The target, a bacterial SiaC family regulatory phosphoprotein domain-containing protein: MAHLDIPQTASTPLISFDPEVKKLRISGESYPENSFAFYAPVLAWLKQYLQDNRQLTIAITITYMNSSSTKCMLDLLDIMEDAYGRSANVSITWYYDLENPRSFELAEEFCEEVSFPFEIAALNK

The starting binder, a nanobody numbered sequentially along its chain: QVQLVESGGGLVQPGGSLRLSCAASGFIGSDKRGNWVRQPPGKGLEWVSDIKRKGTKTLYADSVEGRFTIIRDNDKKMVYLQMTSLKTEDTAVYYCARGHGFPDGLQVNEGLKYEGQGTQVTVSS

Predicted complex (target, then binder):
Amino acid sequence: MAHLDIPQTASTPLISFDPEVKKLRISGESYPENSFAFYAPVLAWLKQYLQDNRQLTIAITITYMNSSSTKCMLDLLDIMEDAYGRSANVSITWYYDLENPRSFELAEEFCEEVSFPFEIAALNK
Amino acid sequence: QVQLVESGGGLVQPGGSLRLSCAASGFIGSDKRGNWVRQPPGKGLEWVSDIKRKGTKTLYADSVEGRFTIIRDNDKKMVYLQMTSLKTEDTAVYYCARGHGFPDGLQVNEGLKYEGQGTQVTVSS
């Protein structure tokens, strides 16, 4: 199984999987020029991971997403939803900064699209 | 199994309008998103638009936002793409699809299902 570790840039988030706690972290802003090229390995990894493993938590701290990144995130959520329908133990916790209401609104829009556990939590300061 | 049939293409002058239709035999109501993608001459597939299962949220590629509108009618099992202010760069074969994930040029069939031959849109003086 391939490890997933993509460093953050100004326009793309950090994406890093921790196998010890089975947690995928996604953090930053997302407006790459080609969101599909950026997210393709993430979606492929996620599909493969959930074929072999029945547990995953995703921790998201995203402050902005362009339209194509939002499409890719919805695709990620669909993969999670399919696994949840097969009784996998999957969940998302979306962290937002209280000073960034746009991140909270984004999380709410995504939360409406899934049936698996999706928590929206304020960042501790 | 879902069969998708695209129609409504044709030859139109720049600035013109067309409405594409996608009939989905066996389309399951709200369990999948609707998508439009296109293939310009000599190029790979491009994502155009996405509509959520209930039709409550729509997404557009930057190149078509403000000009194209995706519409879903679950009772008729139809997805439409209303195109206005057409440009020569909109010339392409247009496909409708259901499911998730249609990475630009990298992972054509991993998450999207399309079974039609598409409908040709030609924008030319």
């Amino acid at each position: 199984m391939a490890h997933l570790d993509i460093p953050q840039t100004a326009s793309t988030p950090l994406i890093s999987f921790d196998p010890e706690v089975k947690k995928l972290r996604i953090s930053g802003e997302s407006y790459p020029e080609n969101s599909f090229a950026f997210y393709a390995p993430v979606l492929a990894w996620l599909k493969q991971y959930l074929q072999d493993n029945r547990q995953l938590t995703i921790a998201i701290t995203i402050t902005y997403m362009n339209s194509s990144s939002t499409k890719c995130m919805l695709d990620l959520l669909d993969i999670m939803e399919d696994a949840y329908g097969r009784s996998a133990n999957v969940s998302i916790t979306w962290y937002y900064d209280l000073e960034n209401p746009r991140s909270f609104e984004l999380a709410e829009e995504f939360c409406e699209e899934v049936s698996f556990p999706f928590e929206i939590a304020a960042l501790n300061k | 199994q879902v069969q998708l049939v695209e129609s409504g293409g044709g030859l139109v002058q720049p600035g013109g309008s067309l409405r594409l239709s996608c009939a989905a035999s066996g389309f399951i109501g709200s369990d999948k998103r609707g998508n439009w993608v296109r293939q310009p001459p000599g190029k790979g597939l491009e994502w155009v638009s996405d509509i959520k299962r209930k039709g409550t949220k729509t997404l557009y590629a930057d190149s078509v936002e403000g000009r194209f509108t995706i519409i879903r009618d679950n009772d008729k099992k139809m997805v439409y793409l209303q195109m206005t202010s057409l440009k020569t760069e909109d010339t392409a074969v247009y496909y409708c699809a259901r499911g998730h994930g249609f990475p630009d040029g990298l992972q054509v069939n991993e998450g999207l299902k399309y079974e039609g031959q598409g409908t040709q849109v030609t924008v030319s003086s």

The site is mostly helical. Binder Lys32 and Arg33 in CDR1 face acidic target residues Asp75, Asp78 and Asp82, while CDR2 reaches target Glu109 and Glu113. Binder Asn35, Trp47, Asp50 and Leu59 surround target Lys71. All structures and outcomes here are model predictions, and experiments might show otherwise. Each mutant is built on and compared with the incumbent, the best design so far.

The first mutant carries R53H and L59P. In CDR2, Arg53 hydrogen-bonds to the backbone of target Glu113, and Leu59 rests against target Thr70 and Lys71. The predicted affinity trails that of the start, which remains the incumbent. No reliable pose emerges, but proline may distort the strand while giving up leucine's packing.

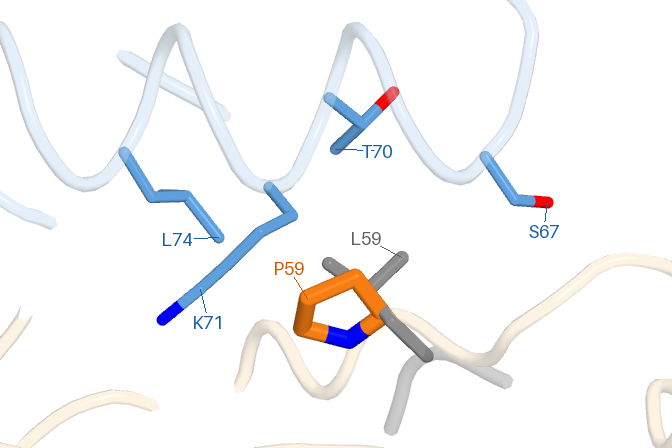
L59P near target Thr70 and Lys71, with the old side chain gray, the new one orange and target residues blue. Here and below, any dashes link polar atoms that lie close in one sampled model; the description keeps to bonds found in a majority of the models.

G101Y and D104H replace a glycine that grazes target Lys71 and Asp75 and an aspartate that grazes target Asn34. Given these swaps, the model expects diminished binding. The new contacts are uncertain; there may be too little room for a ring at position 101.

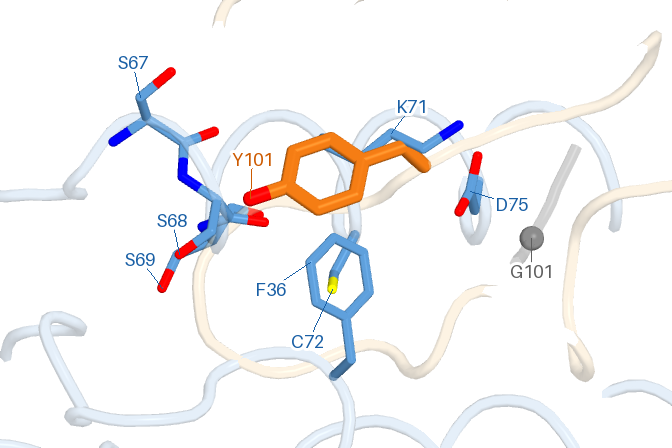
G101Y laid onto the earlier pose, near target Phe36, Lys71 and Asp75.

N109Y and E110T alter an asparagine with no lasting contact and a glutamate that brushes target Lys47. The pair strengthens the predicted association and gives a new incumbent. In a shifted pose, Tyr109 lies against target Phe36, Ala40, Leu43 and Asp75, hydrogen-bonding to the last, while Thr110 holds no contact. Covering a nonpolar patch plausibly helps, though neither swap is tested alone.

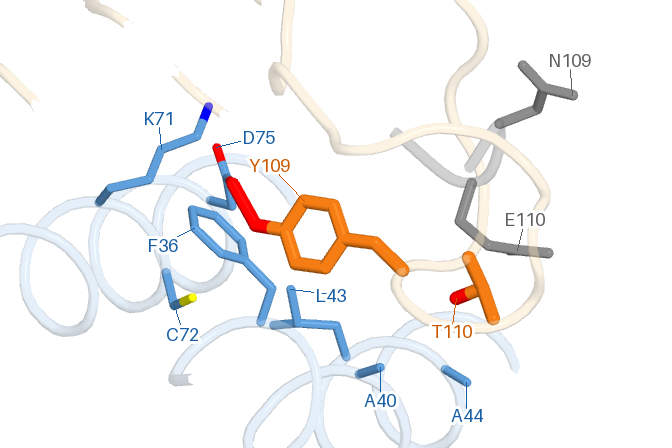
N109Y and E110T, with the old binder laid onto the new pose near target Phe36, Leu43 and Asp75.

R33K, K52Q and H100F come next. Arg33 forms salt bridges with target Asp75 and Asp78, Lys52 forms one with target Glu113, and His100 leans on target Asp78. Together the swaps strongly disfavor binding in the model. No dependable pose results, but disturbing several contacts with acidic residues is a likely cost.

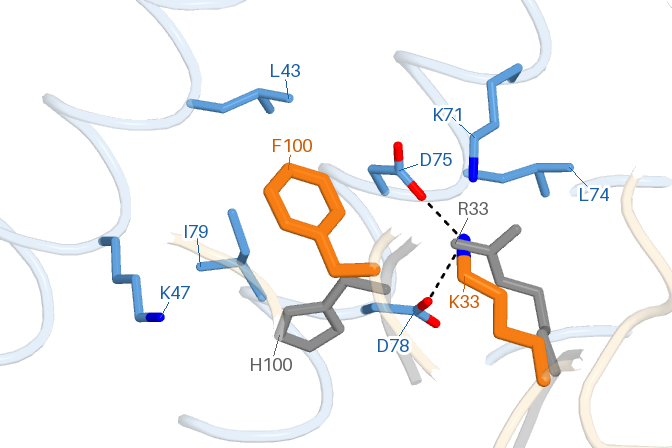
R33K and H100F near target Leu74, Asp75 and Asp78.

H100R and Y109N replace the histidine against target Asp78 and the tyrosine over target Phe36, Ala40 and Leu43. Judged against the incumbent, they confer greatly diminished predicted binding. The binder cannot be placed with confidence, perhaps because two packing rings disappear at once.

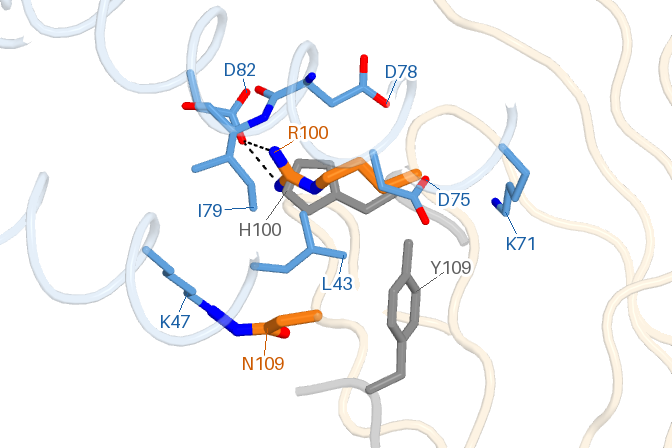
H100R and Y109N near target Leu43, Asp75 and Asp78.

Another mutant joins Y109N to K57R and L59T. Lys57 only skims target Glu109, whereas Leu59 covers target Thr70 and Lys71. The computed affinity falls far below the incumbent's. The geometry is unresolved, although losing both leucine and tyrosine packing could account for the drop.

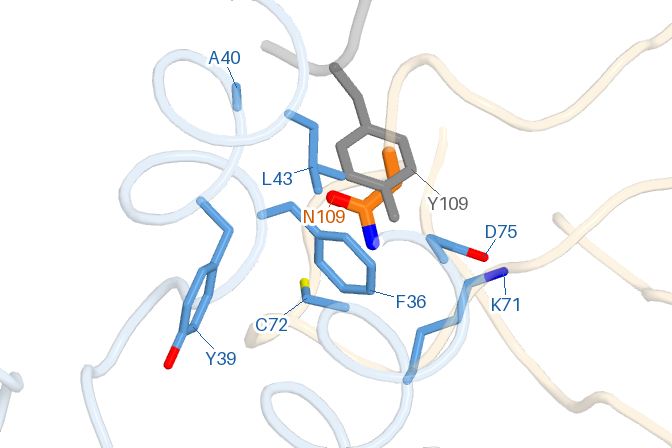
Y109N laid onto the earlier pose, near target Phe36, Ala40 and Leu43.

R33K, K52S and T110V change the partners of target Asp75, Asp78 and Glu113, plus a threonine without stable contacts. The model expects diminished binding. Lys33 bridges only to target Asp75, and Ser52 hydrogen-bonds to target Glu113. The pose shifts, adding polar CDR2 contacts but costing Tyr109 some packing. Lysine may be less able than arginine's broad guanidinium group to span two carboxylates.

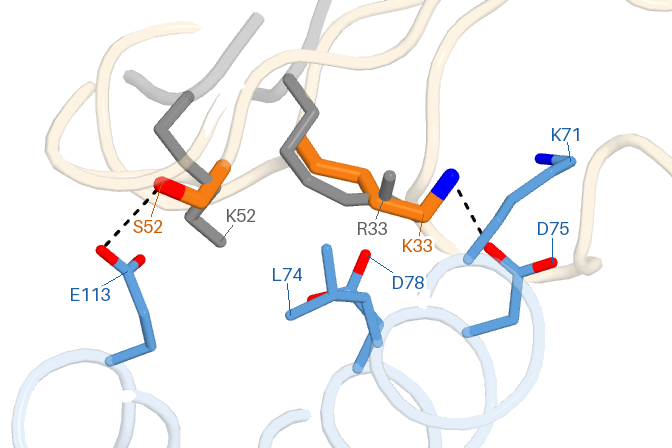
R33K and K52S near target Asp75, Asp78 and Glu113.

K54R, K57R and H100R put arginine in place of an unengaged lysine, the lysine near target Glu109 and the histidine on target Asp78. They greatly weaken the modelled association. No trustworthy pose explains why, but an acidic surface apparently does not welcome arginine everywhere.

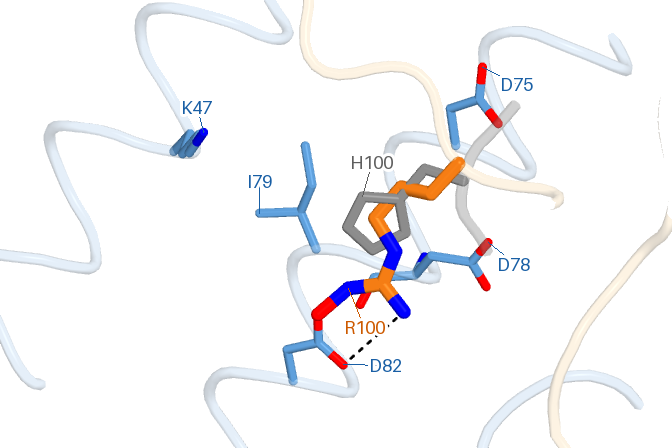
H100R near target Asp75, Asp78, Ile79 and Asp82.

K52N and K57R exchange the CDR2 lysines that pair with target Glu113 and skim target Glu109. The combination favors predicted binding and becomes the incumbent. Asn52 hydrogen-bonds to target Glu113, Arg57 bridges target Glu109 and Glu112, and Arg33 trades its aspartate salt bridges for one with target Glu113. Arg57's reach to two carboxylates may help, in which case its earlier losses reflect the accompanying swaps.

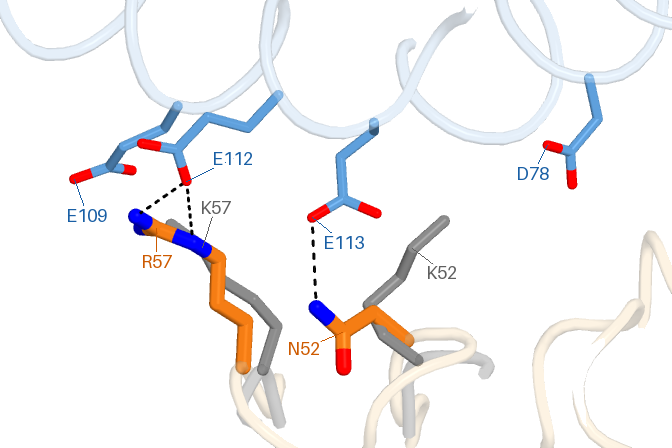
K57R and K52N near target Glu109, Glu112 and Glu113.

R33H, D50K and N52S alter two partners of target Glu113 and the aspartate paired with target Lys71. They confer sharply diminished binding in the model. The pose is uncertain, but Lys50 could repel target Lys71, and histidine, shorter and mostly neutral, probably substitutes poorly for Arg33.

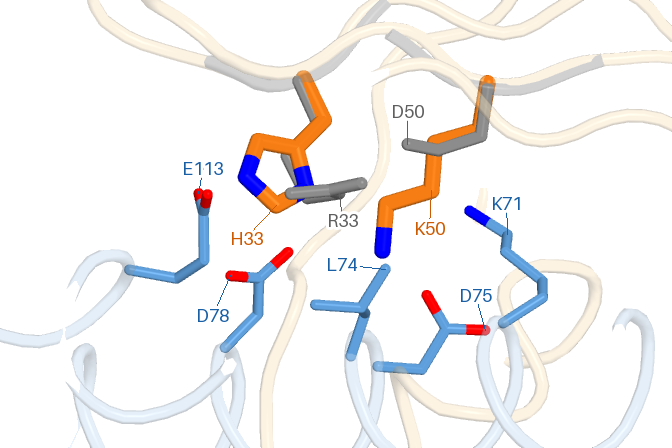
R33H and D50K laid onto the earlier pose, near target Lys71, Asp78 and Glu113.

G34I, F102S and T110E involve a CDR1 glycine without lasting contacts, a phenylalanine against target Phe36 and Asp75, and a threonine grazing target Lys47. The predicted affinity exceeds the incumbent's, and all three carry forward. The Ser102 backbone hydrogen-bonds to target Lys47, and Arg33 returns to bridging target Asp75 and Asp78. Neither Ile34 nor Glu110 engages the target steadily, so any benefit from them may be indirect.

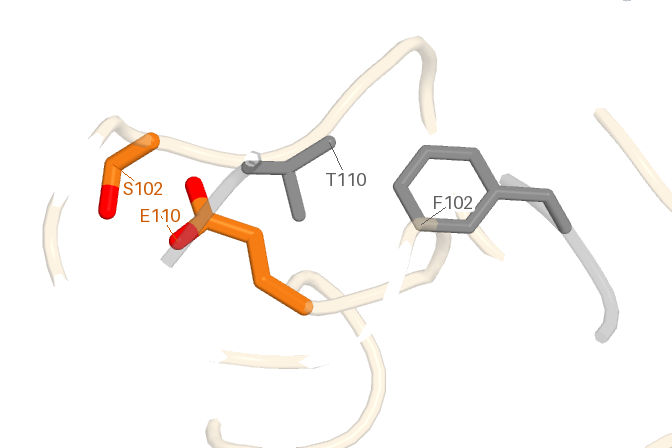
F102S and T110E, with the old binder laid onto the new pose and no target residue close enough to draw.

R33F and H100N replace that bridging arginine and the histidine now against target Asp75 and Ile79. The model expects much poorer binding. Phe33 retains contact with target Leu74 but cannot form salt bridges, and Asn100 meets only target Asp75. Although binder Lys32 gains a bridge to target Asp78, it seems insufficient to offset the lost charge pairing and packing.

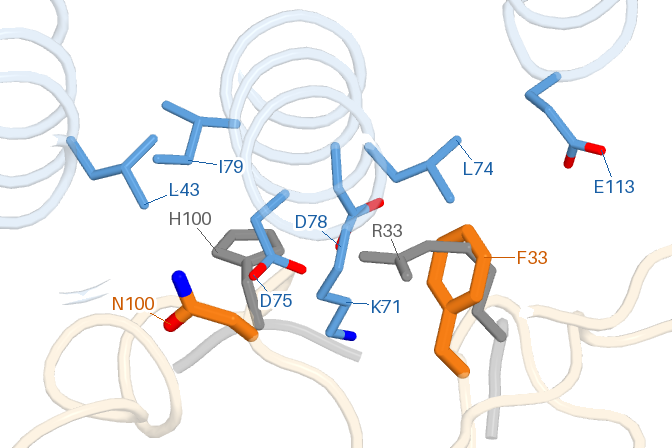
H100N and R33F near target Leu74, Asp75, Asp78 and Ile79.

N35T and S102N change the residues hydrogen-bonded to target Lys71 and Lys47, respectively. The predicted association is about the same, and the incumbent stays. Thr35 preserves its bond, suggesting that another small polar group can serve. Asn102 loses the backbone bond and merely brushes target Phe36 and Leu43; a new bond from binder Arg33 to the target Leu74 backbone may compensate.

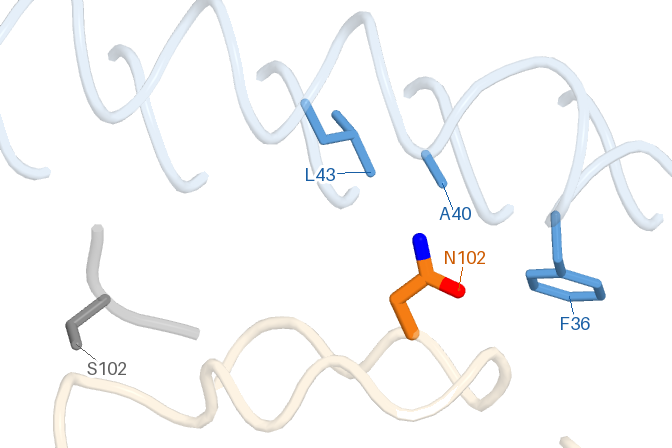
S102N, with the old binder laid onto the new pose near target Phe36, Ala40 and Leu43.

L106G and Y109N remove a leucine with no stable contact and a tyrosine that by now only grazes target Phe36. The pair favors computed binding and is kept. Neither new residue holds a contact, but Lys32 gains a salt bridge to target Asp82 and Arg33 adds contacts with target Leu74 and Asp78, while Asp50 loses its bridge to target Lys71. Smaller side chains may let the binder settle differently, and the tyrosine seems dispensable once its packing has lapsed.

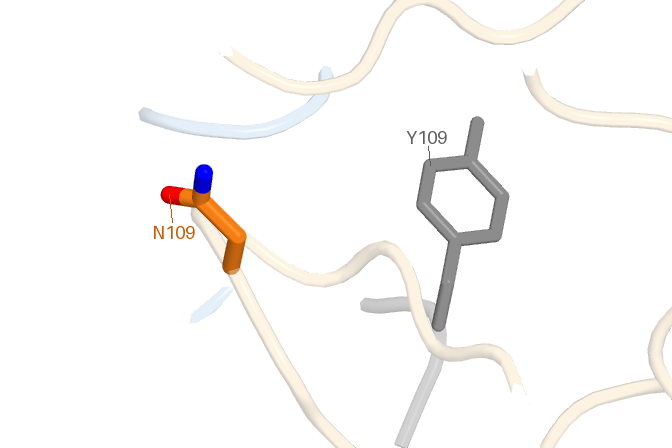
Y109N, with the old binder laid onto the new pose and no target residue close enough to draw.

D50S and E110R replace an aspartate lightly touching target Lys71 and Leu74 and a glutamate now hydrogen-bonded to target Asn34. They confer far weaker predicted binding. The binder adopts a different pose, with Ser50 unengaged and Arg110 paired with target Glu108. The charge changes may undermine the previous arrangement.

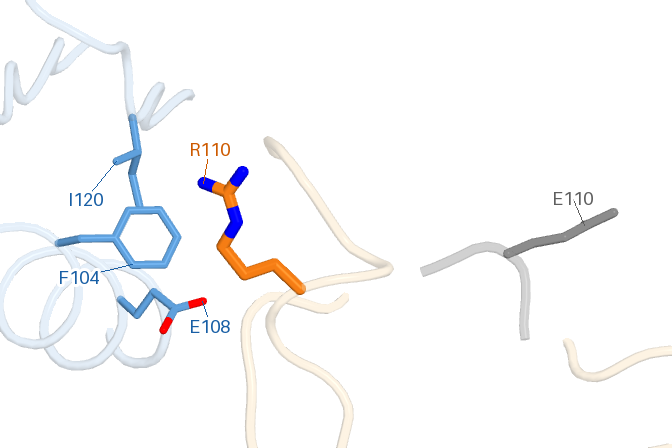
E110R, with the old binder laid onto the new pose near target Phe104, Glu108 and Ile120.

D50T and R53N change the same aspartate and an arginine now paired with target Asp78. The modelled affinity trails the incumbent's by a wide margin. Thr50 grazes target Lys71, Asn53 disengages, and the pose shifts, breaking CDR1 bridges to target Asp75 and Asp82. New bridges to target glutamates apparently do not repay the loss.

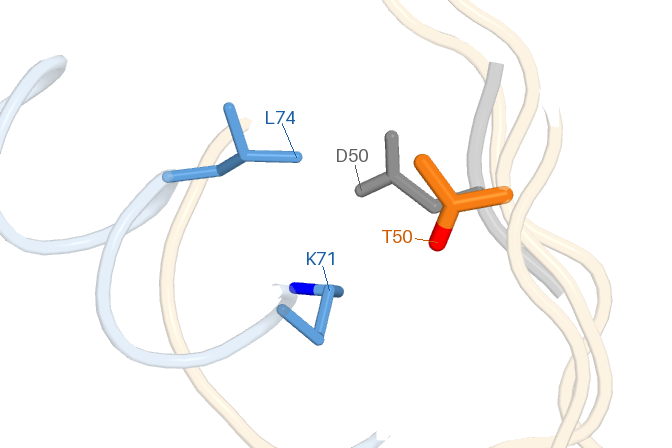
D50T near target Lys71 and Leu74.

K54R, L59T and H100R affect an unengaged lysine, the leucine on target Thr70 and Lys71, and the histidine now nestled against target Leu43, Asp75 and Ile79. The model expects greatly diminished binding. It finds no convincing pose; disrupted packing at two separate patches is one possible cause.

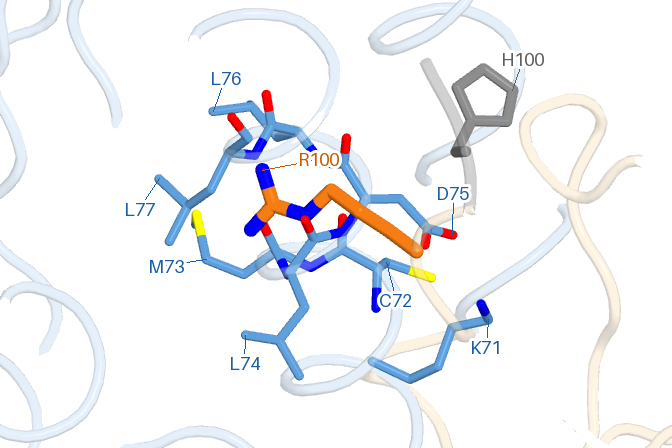
H100R laid onto the earlier pose, near target Lys71, Leu74 and Asp75.

R33A, N35Y and G101H replace the arginine bridging target Asp75 and Asp78, the asparagine bonded to target Lys71, and a glycine skimming target Asp78, Ile79 and Asp82. They severely weaken the predicted association. Ala33 loses contact, both new rings touch only lightly, and the shifted pose costs binder Lys32, Arg53 and Arg57 a salt bridge each. Removing an anchor while adding bulk probably unseats the interface.

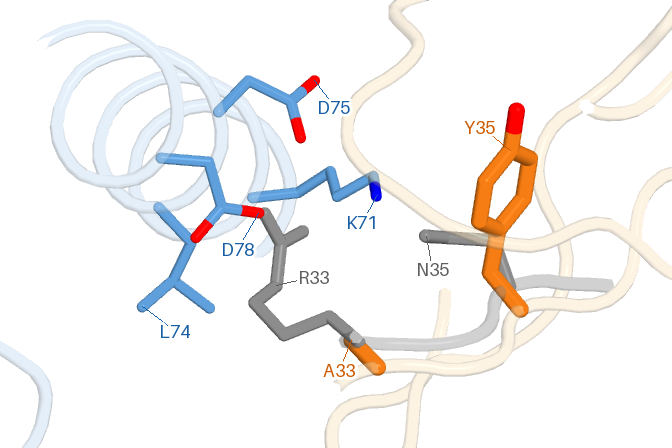
R33A and N35Y near target Lys71, Leu74, Asp75 and Asp78.

The best design overall carries G34I, K52N, K57R, F102S and L106G, with positions 109 and 110 back at their starting identities. It is predicted to bind far better than the start, through a confidently modelled interface.

Its sequence: QVQLVESGGGLVQPGGSLRLSCAASGFIGSDKRINWVRQPPGKGLEWVSDINRKGTRTLYADSVEGRFTIIRDNDKKMVYLQMTSLKTEDTAVYYCARGHGSPDGGQVNEGLKYEGQGTQVTVSS

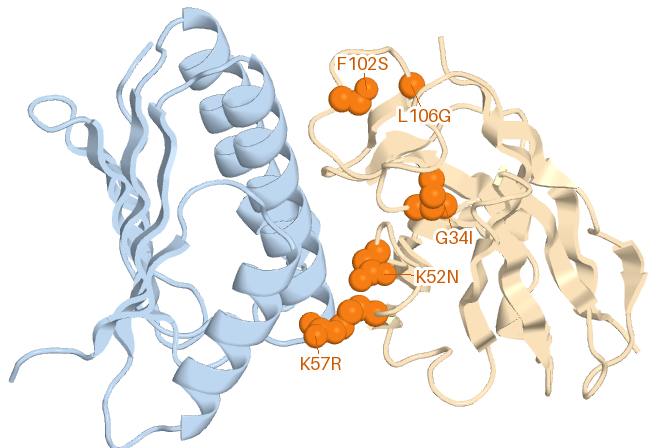
The final complex, with the target pale blue, the binder pale orange and side chains that differ from the start as orange spheres.

The predictions favor precisely placed positive charge: Arg33 across target Asp75 and Asp78, Lys32 at target Asp82, Arg53 at target Asp78, and Arg57 at target Glu112 and Glu113. Small polar side chains suit binder positions 35 and 52, which hydrogen-bond to target Lys71 and Glu113. Packing comes from Trp47 and Leu59 around target Lys71, and from His100 against target Leu43, Asp75 and Ile79. Small residues are accommodated at binder positions 102 and 106.

The predictions disfavor every mutant that replaces binder Arg33, Asp50, Arg53, Leu59 or His100, or puts a ring in place of Gly101. Because those swaps always come in combination, their individual costs are unknown. The favored course is to preserve these residues and to avoid adding arginine merely because the target is acidic, particularly at position 100.